A nanobody against an ACT domain-containing protein

The starting design was a nanobody (VHH) of 115 residues, modelled against an ACT domain-containing protein, possibly a single domain of it. Numbering runs sequentially along each chain and follows no antibody scheme.

Target sequence: MTPKIAGLLTATGHQITVRTSSGGMRVAAIWQVLMPVARDIECVRIVTNSERGFEDMTISFSETIPGSLNAVLRQFEKMTWVATAQLC

Starting design: QVQLVESGGALVQPGGSLRLSCAASGFIDSIYLVRWYRQAPGKEREWVAGMAVIDGSTSYEDSVKGRFTISRDDARNTVYLQMNSLKPEDTAVYYCNVLRSRNYWGQGTQVTVSS

The binder lay across a helical stretch of the target (Val27 to Asp40), the loop residue Ile41 and a strand (Glu42 to Ile46). Its Tyr32, Leu33, Ala52 and Ile54 surrounded target Trp31, while its Arg35 and Tyr37 hydrogen-bonded to the backbone near the helix end. Binder Trp47 rested against target Arg39, and binder Leu99 against target Ile41. All structures and binding effects here are computed predictions, not experimental measurements.

The first mutant combined p.Ile28Thr in CDR1 with p.Ser57Ala in CDR2, and predicted binding was weaker. Binder Ile28 had made no lasting contact, and Ser57 had only grazed target Met35. The mutant could not be placed reliably, and those sparse contacts did not explain why. The starting sequence remained the working design.

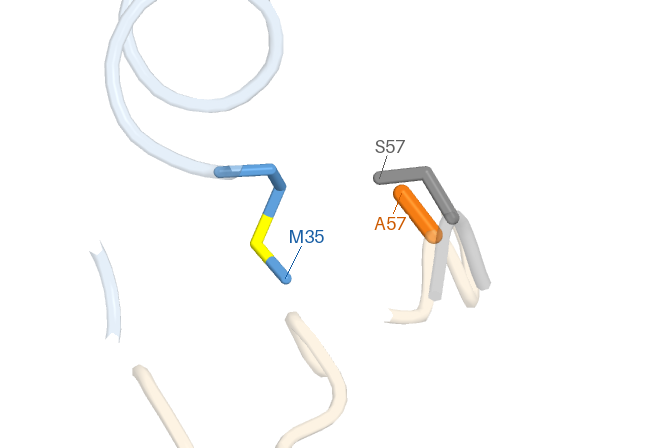
Close-up of p.Ser57Ala with target Met35, showing the old side chain in gray, the new one in orange and the target in blue. Each close-up shows one of several predicted models, with close polar atoms joined by dashes; a bond that most other predictions lack is treated as absent in the text.

With p.Tyr32His in CDR1, computed binding went up sharply. Tyrosine had lain against target Trp31, Val44 and Ile46, and histidine kept the first two contacts. A smaller aromatic ring may fit more easily between helix and strand, although the contacts alone did not account for the gain. This mutant became the working design.

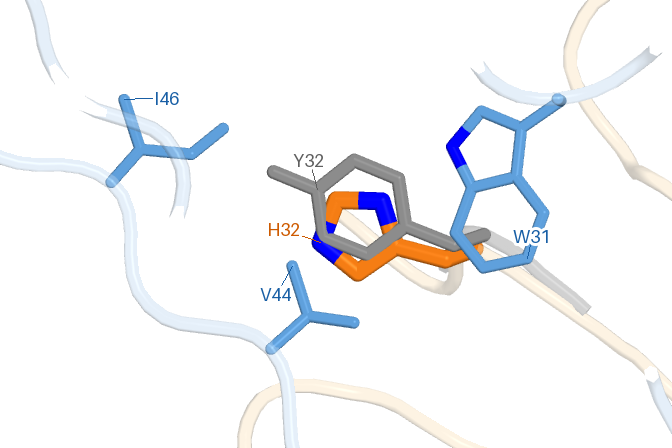
The p.Tyr32His substitution with target Trp31, Val44 and Ile46.

Next door, p.Leu33His was predicted to impair binding severely. Leucine had sat against target Trp31, Met35 and Ala38, and with histidine no dependable pose emerged. A polar ring is probably a poor match for that hydrophobic helix face. Leu33 stayed.

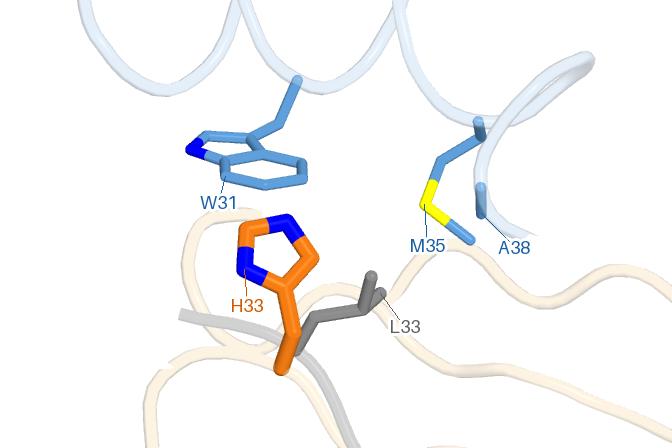
The p.Leu33His variant laid onto the earlier design's pose, with target Trp31, Met35 and Ala38.

Pairing p.Asp55Asn in CDR2 with p.Arg100Thr in CDR3 gave higher predicted affinity. Asp55 had hydrogen-bonded to target Gln32, whereas asparagine only brushed Gln32 and Ala28. Position 100 stayed at the fringe of target Val44. Binder Ile54 reached target Val27, while binder Ala52 lost target Met35 and binder Ser101 lost its backbone bond to Val44. Both substitutions removed a charge, but neither could be credited alone. Both were carried forward.

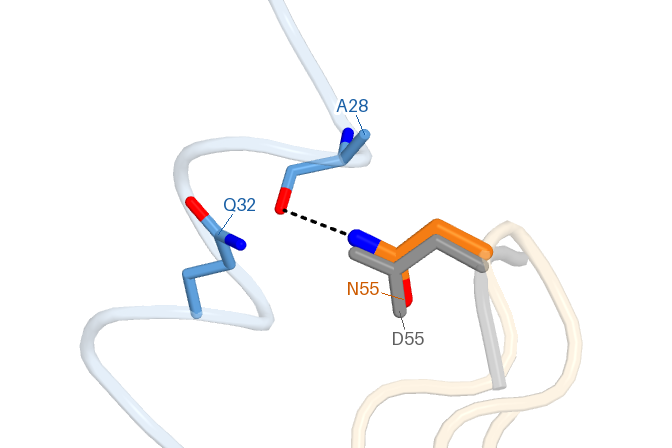
The p.Asp55Asn substitution with target Ala28 and Gln32.

The CDR2 substitution p.Ser57Leu left predicted binding about the same. Leucine made fuller contact with target Gln32 and Met35 than serine had. However, binder Ser59 lost its hydrogen bond to the Met35 backbone and binder Leu99 lost contact with target Glu42, so gains and losses may have cancelled. Ser57 was retained.

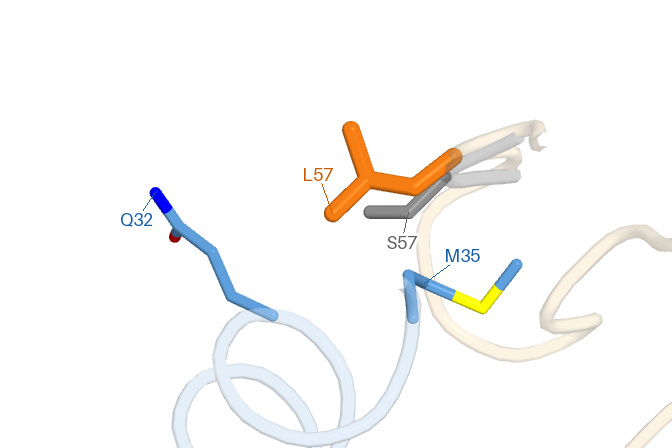
The p.Ser57Leu substitution with target Gln32 and Met35.

Computed binding went down steeply with p.Ala52Ser in CDR2. The alanine methyl had rested against target Trp31, and the serine mutant had no trustworthy placement. A hydroxyl there would plausibly give up water without finding a hydrogen-bond partner. The substitution was dropped.

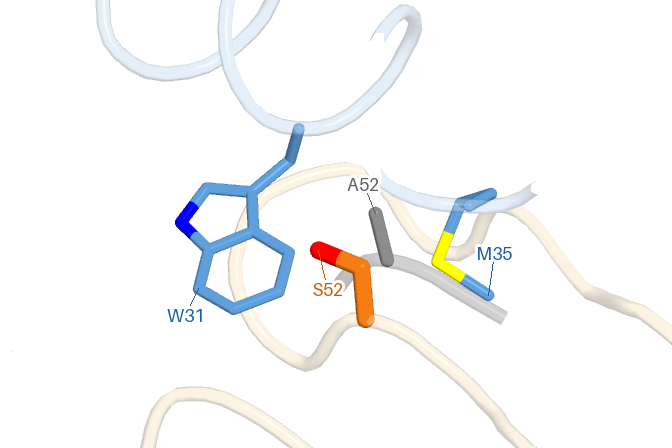
The p.Ala52Ser substitution with target Trp31 and Met35.

Together, p.Leu99Asn and p.Ser101Asn in CDR3 were predicted to weaken binding greatly. Leu99 had leaned on target Ile41 and Glu42, while Ser101 had skimmed Cys43 and Val44. The model could not settle on a pose. Loss of the hydrophobic leucine was a possible cause, but this pair could not establish it. Neither change was kept.

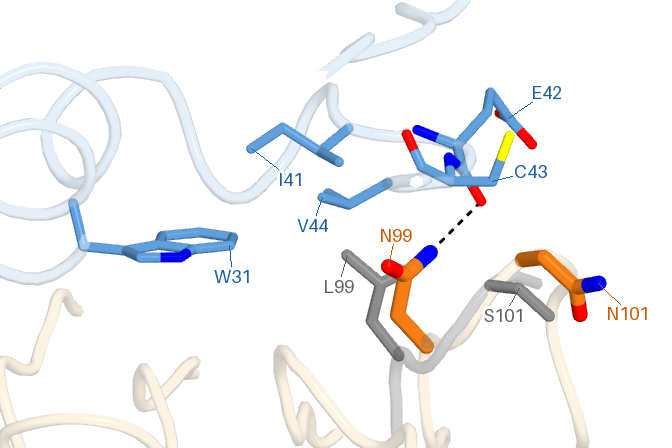
The p.Leu99Asn and p.Ser101Asn substitutions with target Trp31, Ile41, Glu42, Cys43 and Val44.

For p.Asn55Glu in CDR2 with p.Ser101Gly in CDR3, predicted affinity was lower. Glutamate lay against target Ala28 and Trp31, where asparagine had been only marginally engaged, and glycine stayed as loosely associated with the strand as serine. Binder Ala52 regained target Met35, but binder Asn103 lost its hydrogen bond to target Glu42. A charge beside nonpolar residues or a more flexible CDR3 might have been responsible. The working design was unchanged.

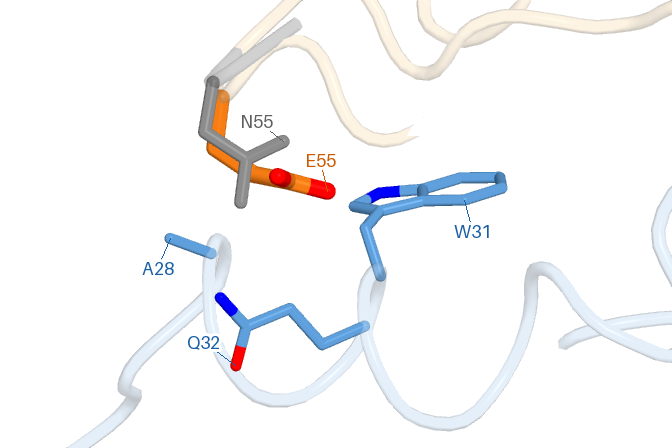
The p.Asn55Glu substitution with target Ala28, Trp31 and Gln32.

In CDR3, p.Asn103Gln was predicted to improve binding. Asparagine had hydrogen-bonded to target Glu42, and the longer glutamine lay against that residue instead. Binder Ser101 recovered its backbone hydrogen bond with target Val44, suggesting that the loop now aligned better with the strand. Gln103 joined the working design.

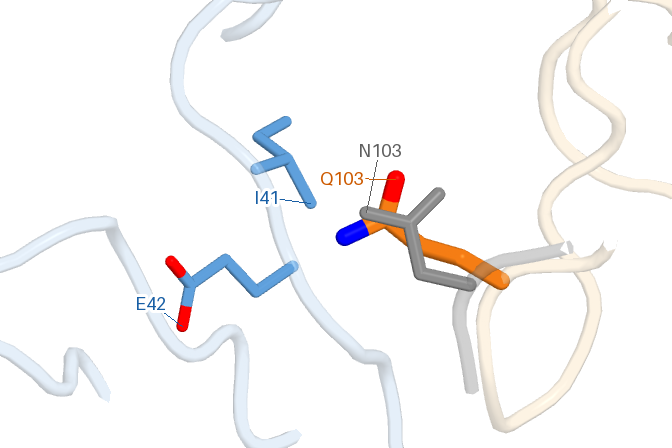
The p.Asn103Gln substitution with target Ile41 and Glu42.

Predicted binding was much weaker when p.Leu33Gln in CDR1 accompanied p.Ile54Val in CDR2. Glutamine kept target Trp31 and Ala38 but lost Met35, and the shorter valine no longer reached target Val27. Despite new contacts from binder Ser57 and Leu99, binder Tyr37, Ser59 and Ser101 lost hydrogen bonds to the target backbone. Both substitutions reduced hydrophobic cover of the helix, so either could have mattered. Both were discarded.

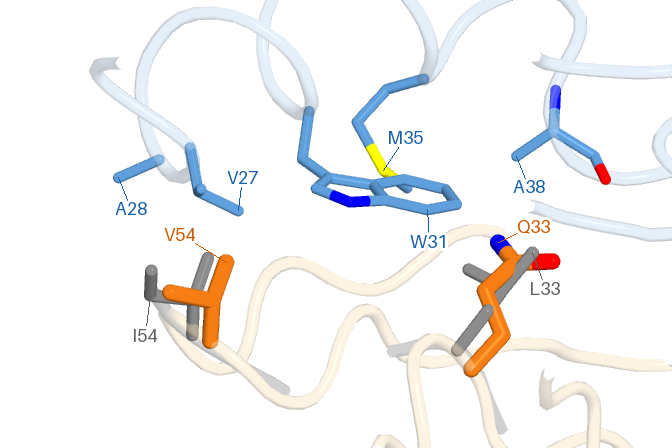
The p.Leu33Gln and p.Ile54Val substitutions with target Val27, Ala28, Trp31, Met35 and Ala38.

On its own, p.Ile28Thr made essentially no difference to computed binding. Neither side chain at this CDR1 position engaged the target consistently. That cast suspicion on p.Ser57Ala in the first mutant, although the background had since changed. Ile28 remained.

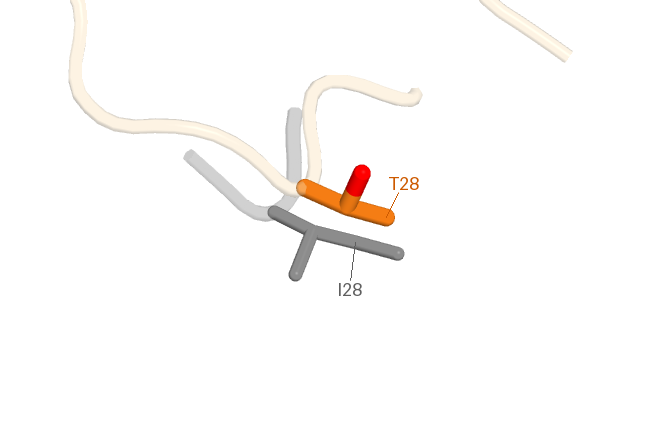
The p.Ile28Thr substitution, with no target residue close enough to be drawn.

The CDR1 substitution p.Leu33Tyr gave far lower predicted affinity. Tyrosine touched target Trp31, Met35 and Ala38 just as leucine had. Yet binder Arg35 and Tyr37 lost their hydrogen bonds to the backbone of target Ala38 and Arg39, respectively, and binder Ser57 lost one to target Gln32. The larger, more polar side chain may have disturbed the fit against the helix. It was not adopted.

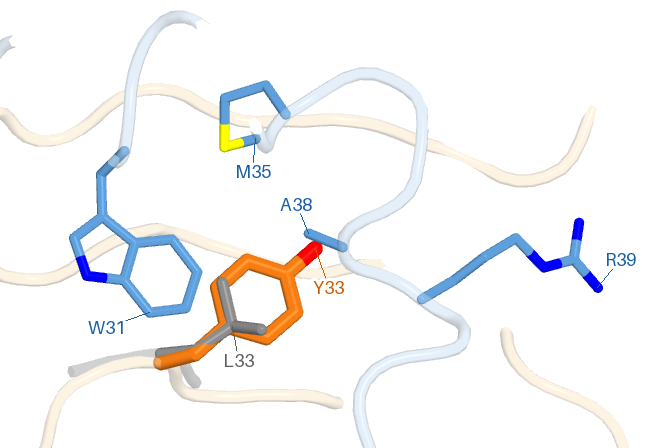
The p.Leu33Tyr substitution with target Trp31, Met35, Ala38 and Arg39.

Taken alone, p.Leu99Asn in CDR3 was predicted to impair binding heavily. Asparagine traded leucine's nonpolar contact with target Ile41 for hydrogen bonds to the backbone of Ile41 and Glu42. Binder Thr100 and Gln103 also gained bonds to the strand backbone. Hydrogen bonds partly just replace those made to water, and these apparently could not make up for a lost hydrophobic side chain. Leucine stayed.

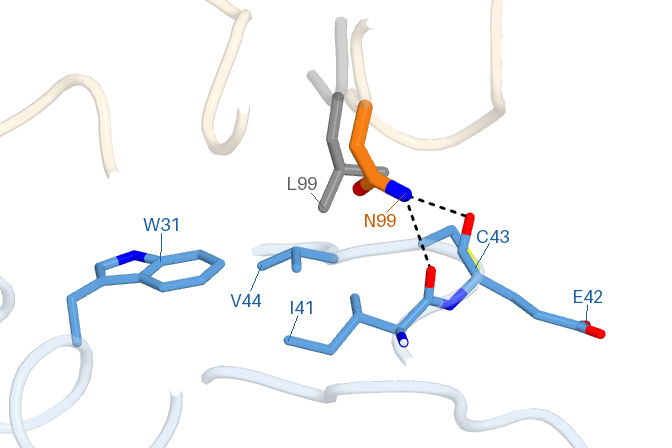
The p.Leu99Asn substitution with target Trp31, Ile41, Glu42, Cys43 and Val44.

When p.Leu33Tyr was combined with p.Ser57Leu, computed binding fell a long way. Tyr33 again kept leucine's partners, while Leu57 exchanged a hydrogen bond to target Gln32 for close contact with Gln32 and Met35. Binder Arg35, Leu99 and Thr100 gained interactions, and binder Ser59 lost its bond to the Met35 backbone. The single mutants pointed to tyrosine as the likely liability, though the contacts did not show why. The pair was set aside.

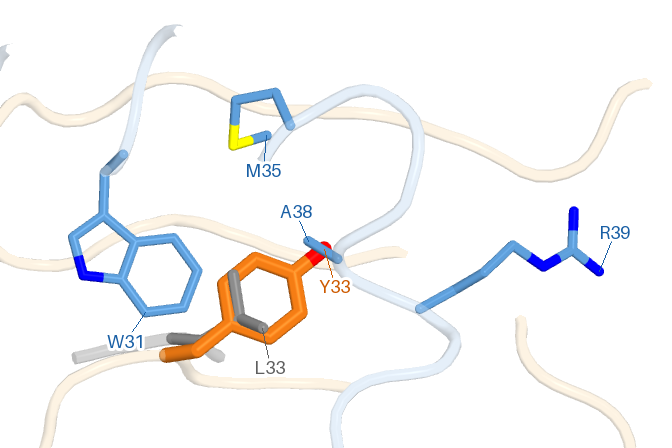
The p.Leu33Tyr substitution with target Trp31, Met35, Ala38 and Arg39.

The combination of p.Asp29Glu in CDR1 and p.Leu99Ile in CDR3 was predicted to strengthen binding. Position 29 had no persistent target contact in either form. Where leucine had met target Ile41, isoleucine lay along Glu42, Cys43 and Val44. Binder Thr100 gained a backbone bond with Val44 and binder Arg35 a bond to the target Arg39 backbone, while binder Gln103 left Glu42. Beta-branched residues favor extended backbones, making isoleucine a plausible contributor, but it was not tested alone. Both entered the working design.

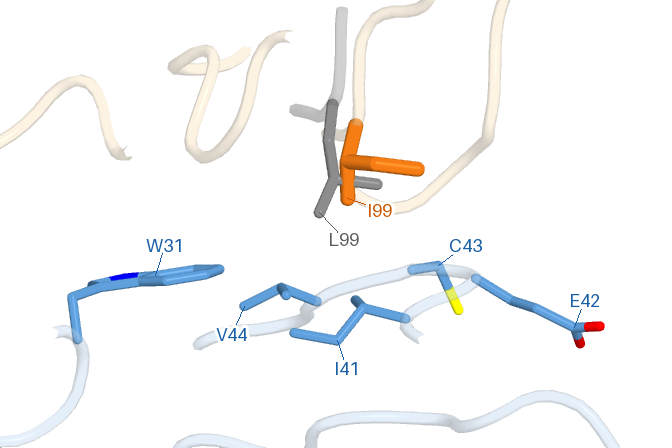
The p.Leu99Ile substitution with target Trp31, Ile41, Glu42, Cys43 and Val44.

Predicted affinity was much lower with p.Ile99Phe. Isoleucine's fit along target Glu42 to Val44 gave way to an uncertain pose. Since both asparagine and phenylalanine fared poorly here, this CDR3 site seemed to need moderate size as well as hydrophobicity. Ile99 was kept.

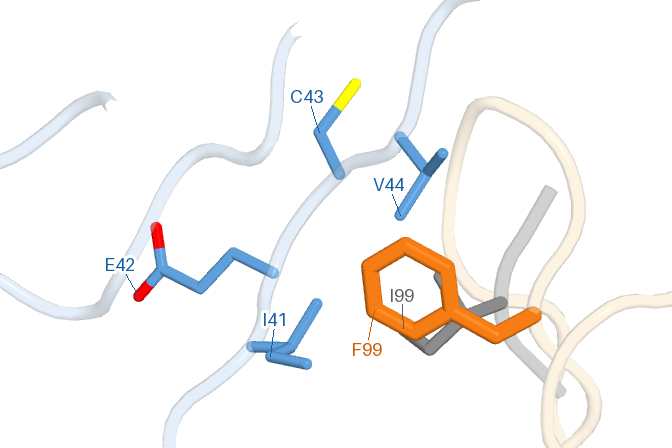
The p.Ile99Phe substitution with target Ile41, Glu42, Cys43 and Val44.

In CDR1, p.His32Leu made predicted binding far weaker. Histidine by now touched target Trp31, Val44 and Ile46, but leucine reached only Val44. Binder Thr100 and Ser101 lost their backbone bonds with Val44, although binder Asn55 and Gln103 gained hydrogen bonds elsewhere. Alongside the tyrosine result, this suggested that a compact, flat ring best bridges helix and strand. His32 remained.

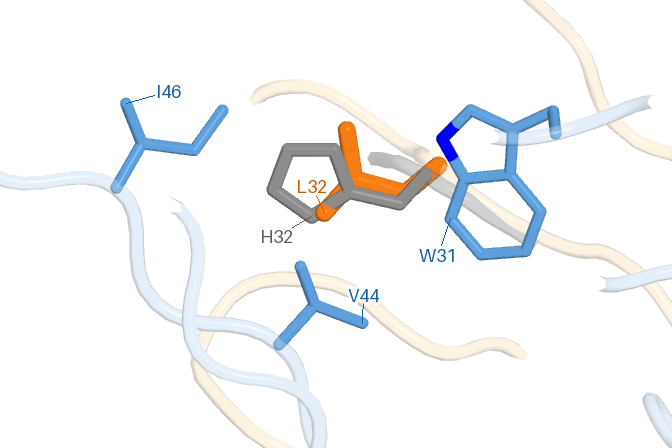
The p.His32Leu substitution with target Trp31, Val44 and Ile46.

As a single change, p.Asn55Glu in CDR2 was predicted to weaken binding greatly. Glutamate kept asparagine's contact with target Ala28 and added a hydrogen bond to Gln32, but neighboring binder Ile54 lost target Val27, Ala28 and Trp31. The longer, charged side chain may have gained a polar contact at the cost of more valuable hydrophobic ones. Asn55 was retained.

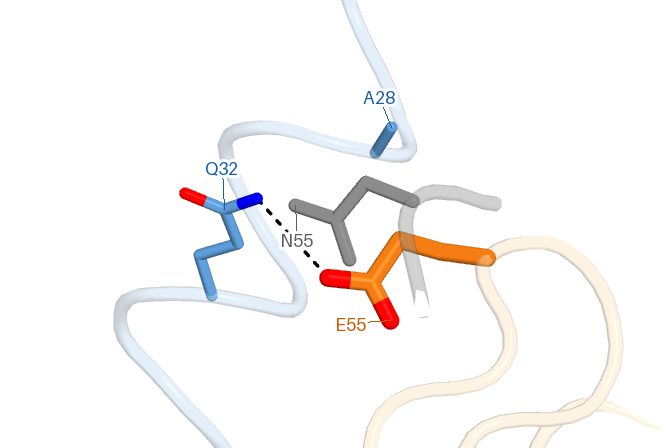
The p.Asn55Glu substitution with target Ala28 and Gln32.

The best design overall therefore carried p.Asp29Glu, p.Tyr32His, p.Asp55Asn, p.Leu99Ile, p.Arg100Thr and p.Asn103Gln. Its predicted binding was far stronger than at the start, and its interface was modelled with confidence.

Final design: QVQLVESGGALVQPGGSLRLSCAASGFIESIHLVRWYRQAPGKEREWVAGMAVINGSTSYEDSVKGRFTISRDDARNTVYLQMNSLKPEDTAVYYCNVITSRQYWGQGTQVTVSS

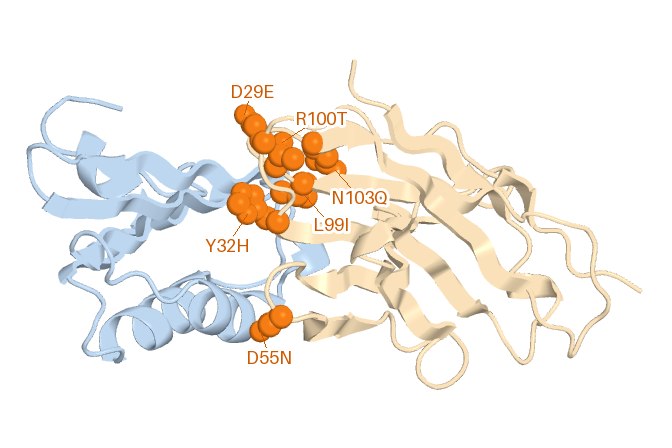
The whole final complex, with the target in pale blue, the binder in pale orange and side chains that differ from the start as orange spheres.

The predictions favored a closely fitted, largely nonpolar surround for target Trp31 and its helix. On the binder, that meant a small aromatic histidine at 32, leucine at 33 and alanine at 52, with Ile54 extending toward target Val27 and neutral Asn55 beside it. Along the target strand they favored a medium-sized aliphatic residue at binder position 99, with Thr100 and Ser101 bonding backbone to backbone with target Val44. Gln103 was preferred to asparagine. Binder Arg35, Tyr37 and Ser59 held the target backbone around the helix end and Trp47 lay against target Arg39, though none of these was varied.

The predictions argued against polar or bulky replacements at binder positions 33 and 99, serine at 52, leucine or tyrosine at 32, and glutamate at 55. Added hydrogen bonds did not rescue mutants that gave up hydrophobic fit.